Q: A histidine stands out on this target: it sits on a helix beside a second histidine one turn away, at the edge of a patch that also holds aromatic, polar and acidic residues. The target is a bacterial Mrr domain-containing protein, annotated as a type IV restriction endonuclease, and the binder is an 89-residue miniprotein.
Target sequence: MPNDSSVGTMEPMAEQELMSPIDIHAFGIEIVFKQLEKDGWSIQSADVEADLSTEPQIVGQKDGELGFFVVRTGVYPGRGRFDEGQEAFNTLVNHAAAHGASCYFASVGIANSNGTTEEEMSVPVKGVAFNIQFDGLIRMSLPEQTGTL
Starting binder: SGAWVDVAEDDGFYEHYDPEVQRFLRRFFAKLVERGNRVRARPLDPDAAVVEVTRPNGKRVRQYLPFSDDNLPGSEESFDALLFAFDGR

The two are predicted to dock like this:
């Protein structure tokens, strides 16, 4: 029998369950939700079982401002990106404006904090701790549009 | 722990809450149902629920809906924005 106190004994990795894209999206929403509360937003709604096609992910209020929050999350080395295209971007900003809301984008990055290498940091294992990258909100806006009535 | 309740079928759901919250929830859920959605809610103690909206096209949204005094919509604009967050209209 090998000596169990020896240096270099490695645990098998074979049975770890990974977060799905839906799990990752929901986690990023939770991160932004908590930060918004810390920053003084009163949350009106937030996605709980995130549907990747549902917008916005969070609605909140602060000091008379109504906010729509669009959340995207990426796993290290990536970050959340709004990849749905310009038409989807414009539609969402216009819907926010029609409801008297500002529209914000929140880009979240997560890294497996149990990873000791770049590769291990990129593996989103369910139930592990994550290092979080979130650099704040970005206002989503469009150039002024000319309409015909 | 909480069971899902179809808000169109269980009038007793609302009696759990203060009158102001009841008025909000009844109006809000009625509007979603009027727009063709199926609406279910699962209470979270004491001033919130998870609300599931199934749109006519089958797309499903589940959102945390807090309804303490600070969370209720303060205007028709915020009420309409909250409807949009659930059904996209």
């Amino acid at each position: 029998m090998p000596n169990d106190s020896s240096v270099g004994t490695m645990e098998p990795m074979a049975e770890q369950e990974l977060m799905s894209p839906i799990d990752i999206h929901a986690f990023g929403i939770e991160i932004v939700f908590k930060q918004l509360e810390k920053d003084g937003w009163s949350i009106q709604s937030a996605d709980v079982e995130a549907d990747l096609s549902t917008e916005p992910q969070i609605v909140g209020q602060k000091d008379g401002e109504l906010g729509f929050f669009v959340v995207r999350t990426g796993v290290y080395p990536g970050r959340g990106r709004f990849d749905e295209g310009q038409e989807a971007f414009n539609t969402l900003v216009n819907h926010a404006a029609a409801h008297g809301a500002s529209c914000y984008f929140a880009s979240v990055g997560i890294a497996n904090s149990n990873g000791t290498t770049e590769e291990e940091m990129s593996v989103p294992v369910k139930g592990v701790a994550f290092n979080i990258q979130f650099d704040g909100l970005i206002r989503m806006s469009l150039p002024e549009q000319t309409g015909t009535l | 722990s909480g069971a899902w309740v179809d808000v169109a079928e269980d009038d007793g759901f609302y009696e759990h809450y203060d009158p102001e919250v009841q008025r909000f929830l009844r109006r809000f859920f009625a509007k979603l149902v009027e727009r063709g959605n199926r609406v279910r809610a699962r209470p979270l103690d004491p001033d919130a629920a998870v609300v599931e909206v199934t749109r006519p096209n089958g797309k499903r949204v589940r959102q945390y809906l807090p309804f303490s005094d600070d969370n209720l919509p303060g205007s028709e604009e915020s009420f309409d924005a909250l409807l949009f967050a659930f059904d996209g209209r």
What touches what at the outset?

A: The histidines are the target's H99 and H95. The binder's helix 3 lays F84 against both of them and against the target's P56 and F68, while its strand 3 runs along the target's S42–E49 stretch. Every structure and every binding effect discussed here is a computed estimate, and only experiments could confirm it. The starting binder is the first running best.

Q: First step: R62→V + L65→N + L82→F. Does this hurt or help the binder's predicted binding to the target?

A: Hurts, and by a large margin in the prediction. In the running best, R62 on strand 3 forms a salt bridge with the target's E49 and a backbone-to-backbone hydrogen bond with V48. L82 on helix 3 rests on the target's Q44, which L65 only grazes. The variant's placement on the target is too uncertain to read new contacts. Valine has no charge to offer E49, which may be part of the cost, but the three changes can't be separated. The running best stays.

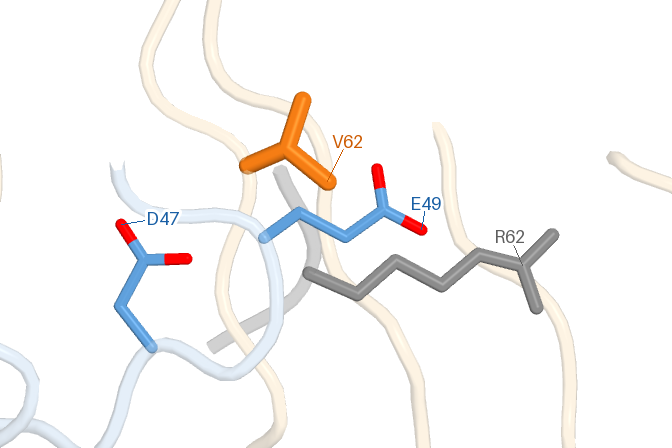
Close-up of R62→V, old side chain gray and new one orange, near the target's D47 and E49 in blue. Dashes in these pictures mark polar contacts in a single prediction; the text goes by what most predictions agree on, which may be fewer bonds.

Q: Next, L65→A + L72→F + F84→Y. Will the target be bound less tightly?

A: Yes, far less tightly, according to the prediction. F84 fills a spot between the target's P56, F68, H95 and H99, whereas L65 on the strand and L72 in the loop each make only slight contact with Q44. No reliable docked arrangement emerges for the variant. Tyrosine keeps the ring but adds a polar hydroxyl, which may suit this largely nonpolar spot poorly; the other two changes could matter as well. Nothing is carried forward.

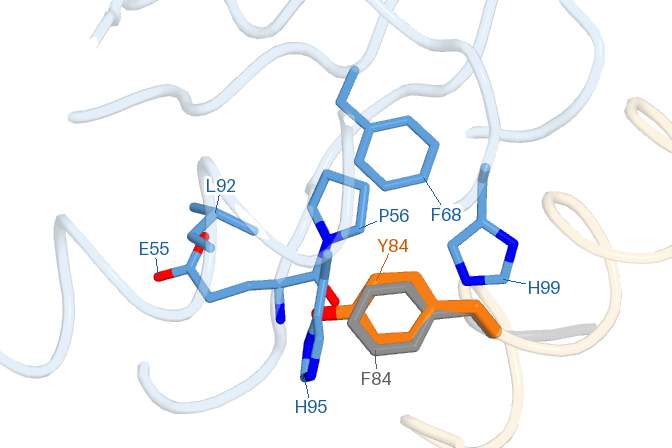
F84→Y modelled onto the earlier pose, with the target's E55, P56, F68, L92, H95 and H99.

Q: Imagine a version that differs from the running best only by V50→L. How would its affinity for the target compare?

A: Much lower affinity is predicted. V50 sits on strand 2 and has only a light touch on the target's V48, and the model can't place the leucine version with confidence. Leucine is just slightly larger than valine, and so small a contact doesn't explain so large a drop. The starting binder remains the reference.

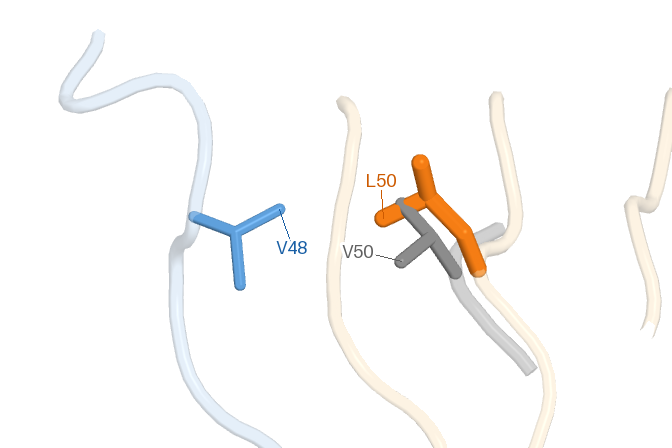
Close-up of V50→L beside the target's V48.

Q: Would swapping the running best for the K59→E variant improve the hit against the target?

A: No, the prediction makes it a large setback. K59, on strand 3, lies against the target's S53, and the glutamate version has no dependable pose to compare. The change reverses the charge close to the target's acidic D51, so repulsion is a plausible cause. The lysine stays.

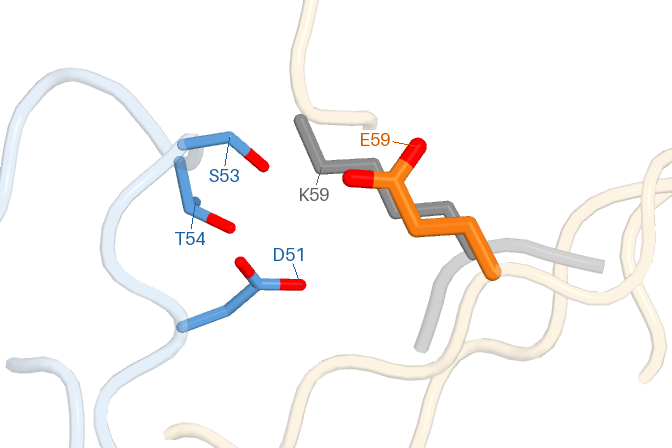
K59→E modelled onto the earlier pose, near the target's D51, S53 and T54.

Q: Now R62→E + N71→L + F84→P. Does the trio hurt or help predicted binding?

A: Hurts, again heavily, on the model's estimate. R62 pairs with the target's E49. N71, in the loop, uses its side chain to hydrogen-bond the backbone of I43 and its own backbone to hydrogen-bond Q44. F84 holds its place among P56, F68 and the histidines. The variant's interface can't be read. Glutamate at 62 would set like charges against each other at E49, though any of the three may be to blame. All are dropped.

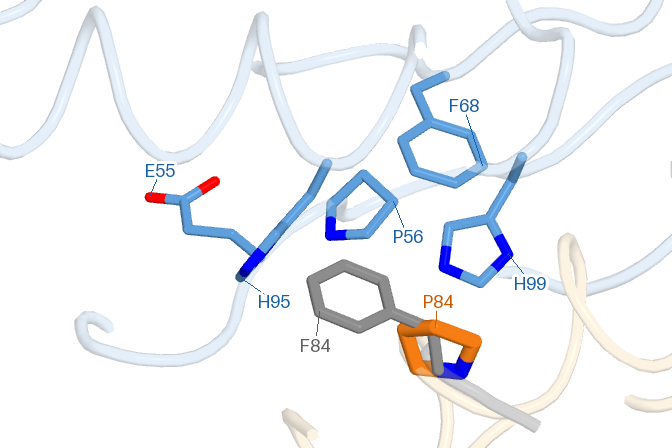
F84→P modelled onto the earlier pose, with the target's E55, P56, F68, H95 and H99.

Q: Take D70→S + E77→M + F84→R. Is the target bound less tightly after these?

A: Yes, much less tightly in the prediction. D70's backbone hydrogen-bonds the target's S42, E77 on helix 3 leans on H99, and F84 sits in its usual spot. The new version settles into no trustworthy position. Arginine would bring a charge where an aromatic ring had met mostly nonpolar and aromatic neighbors, a likely but unproven cause given two companions. The running best is unchanged.

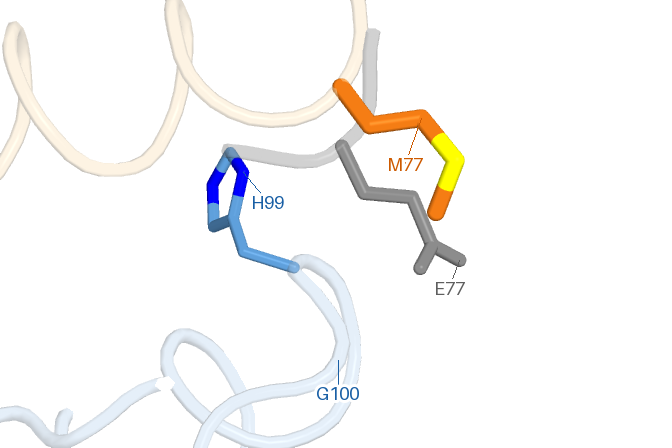
E77→M modelled onto the earlier pose, near the target's H99 and G100.

Q: Suppose a version differs from the running best only by K59→R + N71→Q + L72→I. How does its affinity compare?

A: Far lower, by prediction, even though each change is conservative. K59 touches S53, N71 makes its two hydrogen bonds to I43 and Q44, and L72 barely reaches Q44. The variant yields no firm pose. Glutamine is longer than asparagine and may not keep the bond to I43's backbone, but that is only a guess within a group of three. Arginine keeps lysine's positive charge, so charge loss can't be the explanation here. The original residues stay.

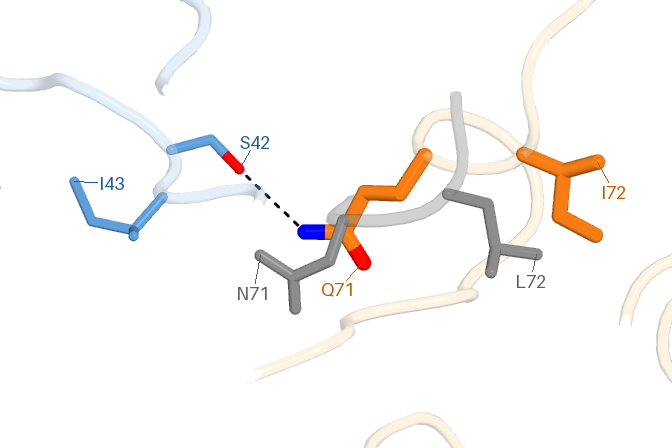
Close-up of N71→Q and L72→I near the target's S42 and I43.

Q: Would trading the running best for F84→M alone give a better hit?

A: No, it's a large setback in the prediction. With nothing else altered, the effect belongs to this position: phenylalanine against P56, F68, H95 and H99 gives way to methionine, and the model loses its confident placement. Methionine is also hydrophobic but has no ring, so aromaticity probably matters here. Phenylalanine is kept.

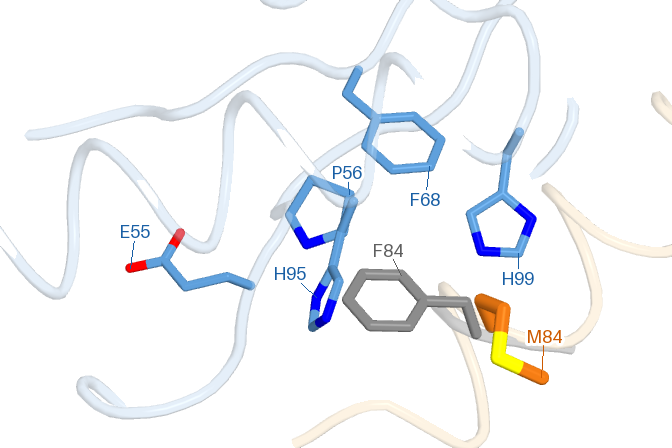
F84→M modelled onto the earlier pose, among the target's E55, P56, F68, H95 and H99.

Q: What about R55→Q + K59→Y: does it hurt or help predicted binding?

A: Hurts, with another large predicted loss. R55, on strand 2, has no steady contact with the target, and K59 has only its packing against S53. The altered binder can't be positioned reliably. Both changes remove a positive charge, which could weaken attraction to the acidic residues nearby, but the pair can't be split. Neither is adopted.

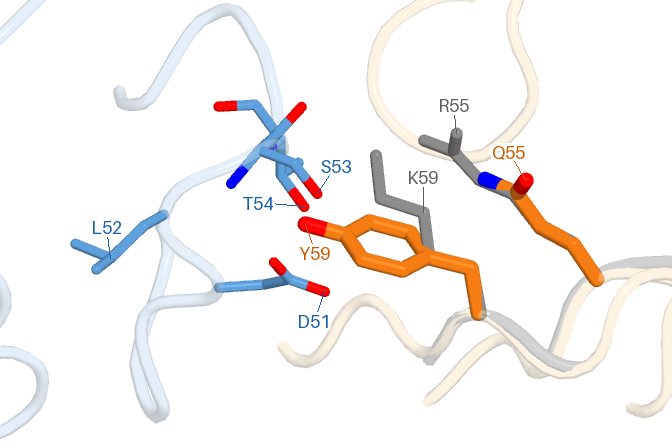
R55→Q and K59→Y modelled onto the earlier pose, near the target's D51, L52, S53 and T54.

Q: And K59→L + V61→I? Does the target end up bound less tightly?

A: Yes, the model expects much weaker binding. K59 lies on S53 and V61, two residues along the same strand, lies on T54. No confident arrangement exists for the new pair. Both contacts are modest and isoleucine is only a little bigger than valine, so the contacts don't account for the size of the fall. The starting binder is still the running best.

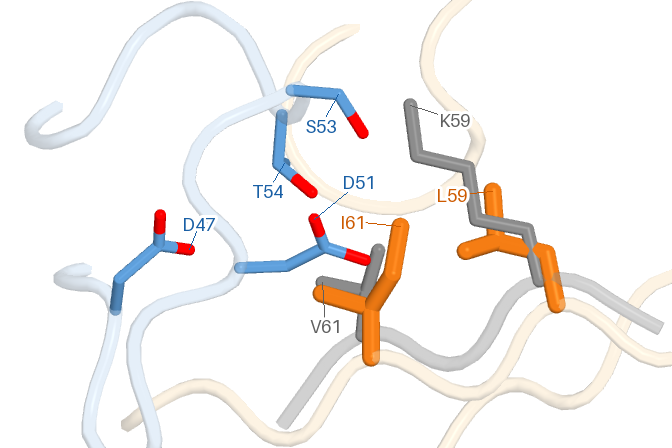
K59→L and V61→I modelled onto the earlier pose, near the target's D47, D51, S53 and T54.

Q: Picture the running best with only G74→K. How would its affinity compare?

A: Much higher, the prediction says. G74 is in the loop before helix 3 and just brushes the target's Q61; the lysine does no more than that. Elsewhere, the binder's S78 gains a hydrogen bond to Q44. These contacts don't explain so large a gain, though lysine does make a loop less flexible than glycine, which might help. This variant becomes the running best.

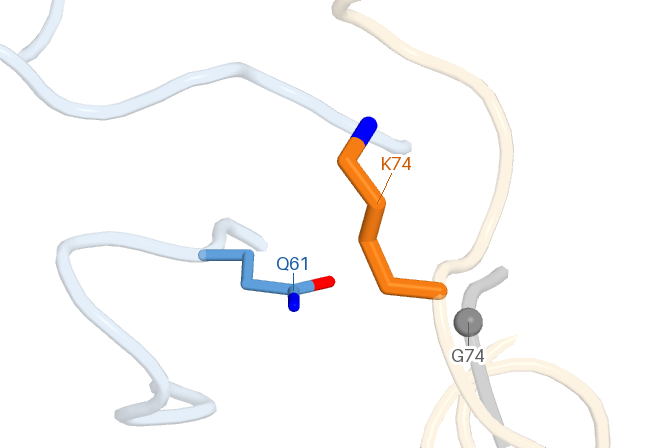
Close-up of G74→K near the target's Q61.

Q: With K74 in place, would swapping in F84→M improve the hit?

A: No, a large setback is predicted. F84 has the same four neighbors as before, P56, F68, H95 and H99, and the methionine version again lacks a credible pose. The result matches the earlier one on the starting binder, so K74 doesn't make up for the missing ring, if the ring is indeed what counts. F84 stays.

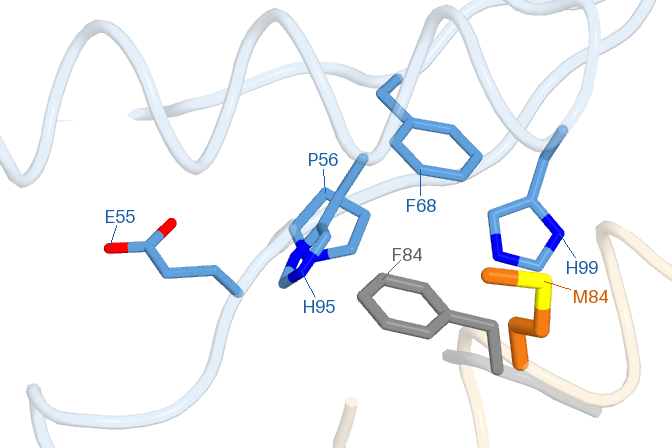
F84→M modelled onto the pose of the K74 binder, with the target's E55, P56, F68, H95 and H99.

Q: Next, Q63→K + E77→L. Does this hurt or help predicted binding?

A: Helps, by a clear predicted margin. On strand 3, Q63 hydrogen-bonds the target's S45 and D47. K63 instead forms a salt bridge with D47, and its side chain hydrogen-bonds the backbone of P56. On helix 3, E77 only skims H99 and its surroundings, while L77 packs against H99. S78 loses its bond to Q44. The opposite charges of lysine and D47 are a sensible reason for the gain, but the leucine may share the credit. Both changes are carried forward.

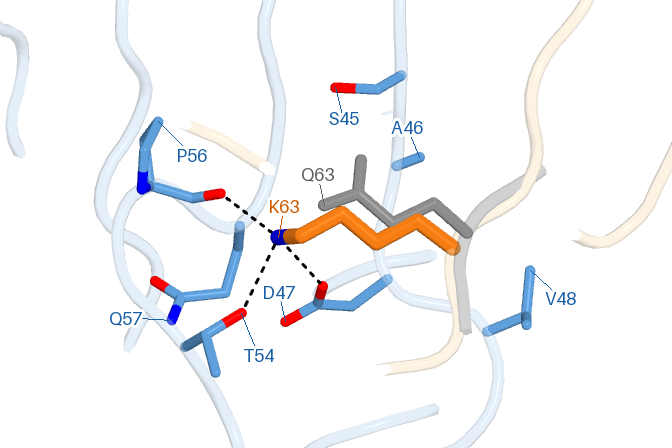
Close-up of Q63→K with the target's S45, A46, D47, V48, T54, P56 and Q57.

Q: Building on that, R60→Y + L72→N + S78→I. Will the target be bound less tightly?

A: Yes, far less tightly, in the model's view. R60 has no steady contact with the target, L72's backbone hydrogen-bonds Q61, and S78 on helix 3 packs against L66. The variant's binding position is unclear. Isoleucine is much bulkier than serine and may not fit beside L66, but the blame could lie with any of the three. None is kept.

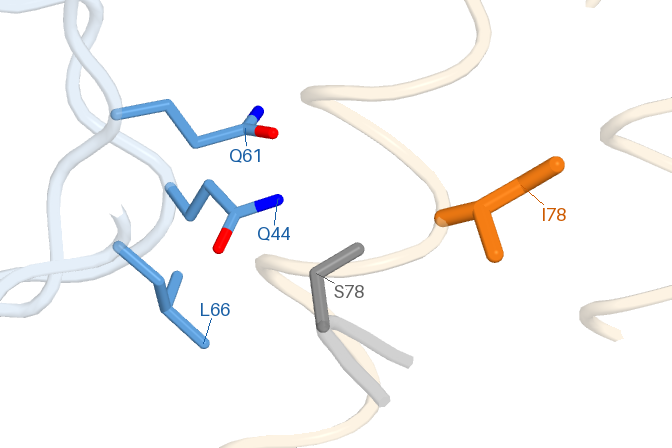
S78→I modelled onto the earlier pose, near the target's Q44, Q61 and L66.

Q: Imagine the running best altered only by Y64→R + P66→F + D80→N. How does the affinity compare?

A: Higher, with a clear predicted gain. Y64 on strand 3 packs on the target's F33. R64 forms a salt bridge with E30 instead, its side chain hydrogen-bonds the backbone of A46 and D47, and the strand's own bond with A46 survives. P66 touches only Q44; F66 covers F33, I43, Q44 and S45 and adds a backbone-to-backbone bond with Q44. N80, like D80, merely grazes H99. Arginine's charge complements E30, a likely contributor, though the three arrive together. All become part of the running best.

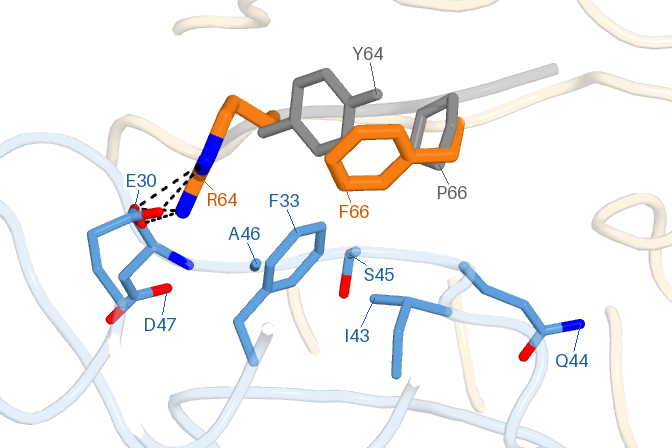
Close-up of Y64→R and P66→F with the target's E30, F33, I43, Q44, S45, A46 and D47.

Q: Would K63→R + L77→R + S78→T improve on that?

A: No, the prediction shows a large setback. K63 has a salt bridge with D47 and side-chain hydrogen bonds to T54 and to the backbone of T54 and P56. R63 still packs on D47 but without the salt bridge, and bonds S45 and the backbone of P56 and Q57. R77 touches H99 and G100 just as L77 does, and the residue at 78 trades Q44 for Q61. Losing the D47 charge pair may explain part of the drop, but the group can't be untangled. The running best stands.

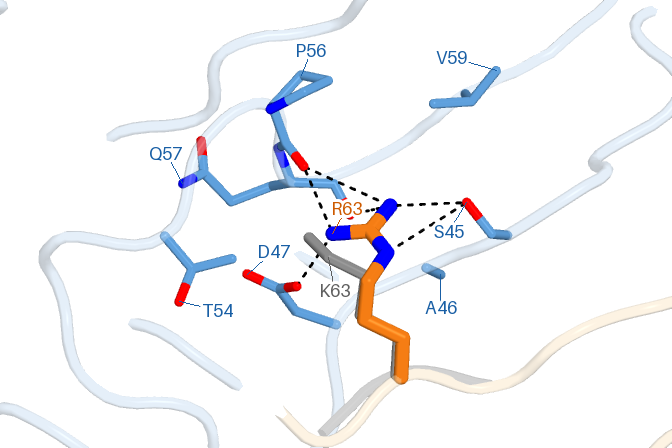
Close-up of K63→R with the target's S45, A46, D47, T54, P56, Q57 and V59.

Q: And R60→K + R64→F + D70→N: hurt or help?

A: Hurts, plainly though not drastically, by the prediction. R64 loses its salt bridge with E30 and its side-chain bonds to the backbone of A46 and D47; F64 keeps the strand's bond with A46 and the packing on A46 and V48. K60 grazes L52 as R60 does, and the backbone bond at 70 shifts from S42 to Q61. Phenylalanine has no charge to answer E30, a probable cost, with the other changes not ruled out. R60, R64 and D70 are retained.

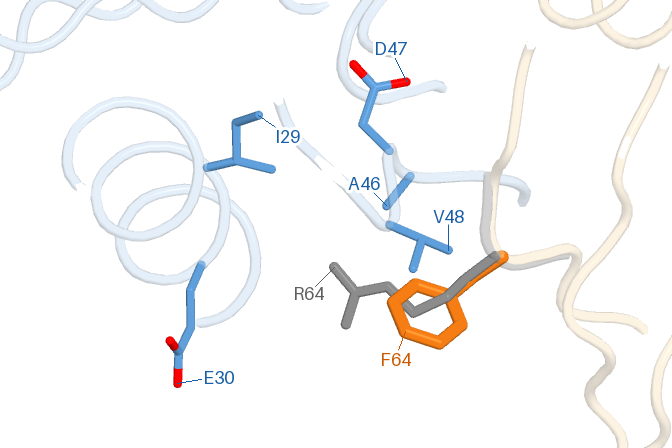
Close-up of R64→F with the target's I29, E30, A46, D47 and V48.

Q: Which binder is best overall, and how far has it come?

A: The best is the starting binder plus G74→K, Q63→K, E77→L, Y64→R, P66→F and D80→N. It is predicted to bind far better than the start, with a confidently modelled interface.
Final binder: SGAWVDVAEDDGFYEHYDPEVQRFLRRFFAKLVERGNRVRARPLDPDAAVVEVTRPNGKRVRKRLFFSDDNLPKSELSFNALLFAFDGR

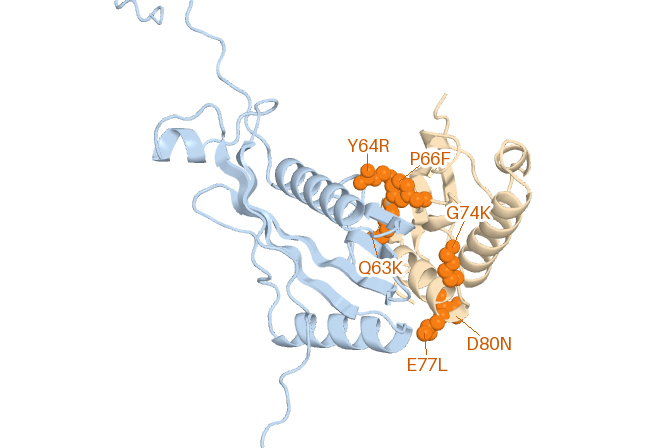
The whole final complex, target pale blue and binder pale orange, with the side chains that differ from the start as orange spheres.

Q: So what does this target want from a binder?

A: The predictions favor a phenylalanine at 84, set among P56, F68, H95 and H99. Methionine alone fails there on two backgrounds, and tyrosine, proline and arginine fail in company.

Along strand 3 they favor positive side chains facing the target's acids: R62 for E49, K63 for D47, R64 for E30. Charge isn't the whole story, since arginine at 63 does badly within a group. F66 offers a broad nonpolar face to F33 and I43, but it has been judged only alongside other changes.

On helix 3, leucine at 77 looks suitable against H99, while methionine and arginine appear only in losing groups. S78 is best left small, as isoleucine and threonine both come with losses, again in groups. In the loop, N71 seems worth keeping for its bonds to I43 and Q44; leucine and glutamine fare badly there, never tested alone.

Three positions carry more weight than their contacts explain. Lysine at 74 brings a large predicted gain by itself, V50 doesn't tolerate leucine, and K59 doesn't tolerate glutamate. The things to avoid are a lost ring at 84, a negative charge at 59, and the assumption that a lightly touching residue is free to change.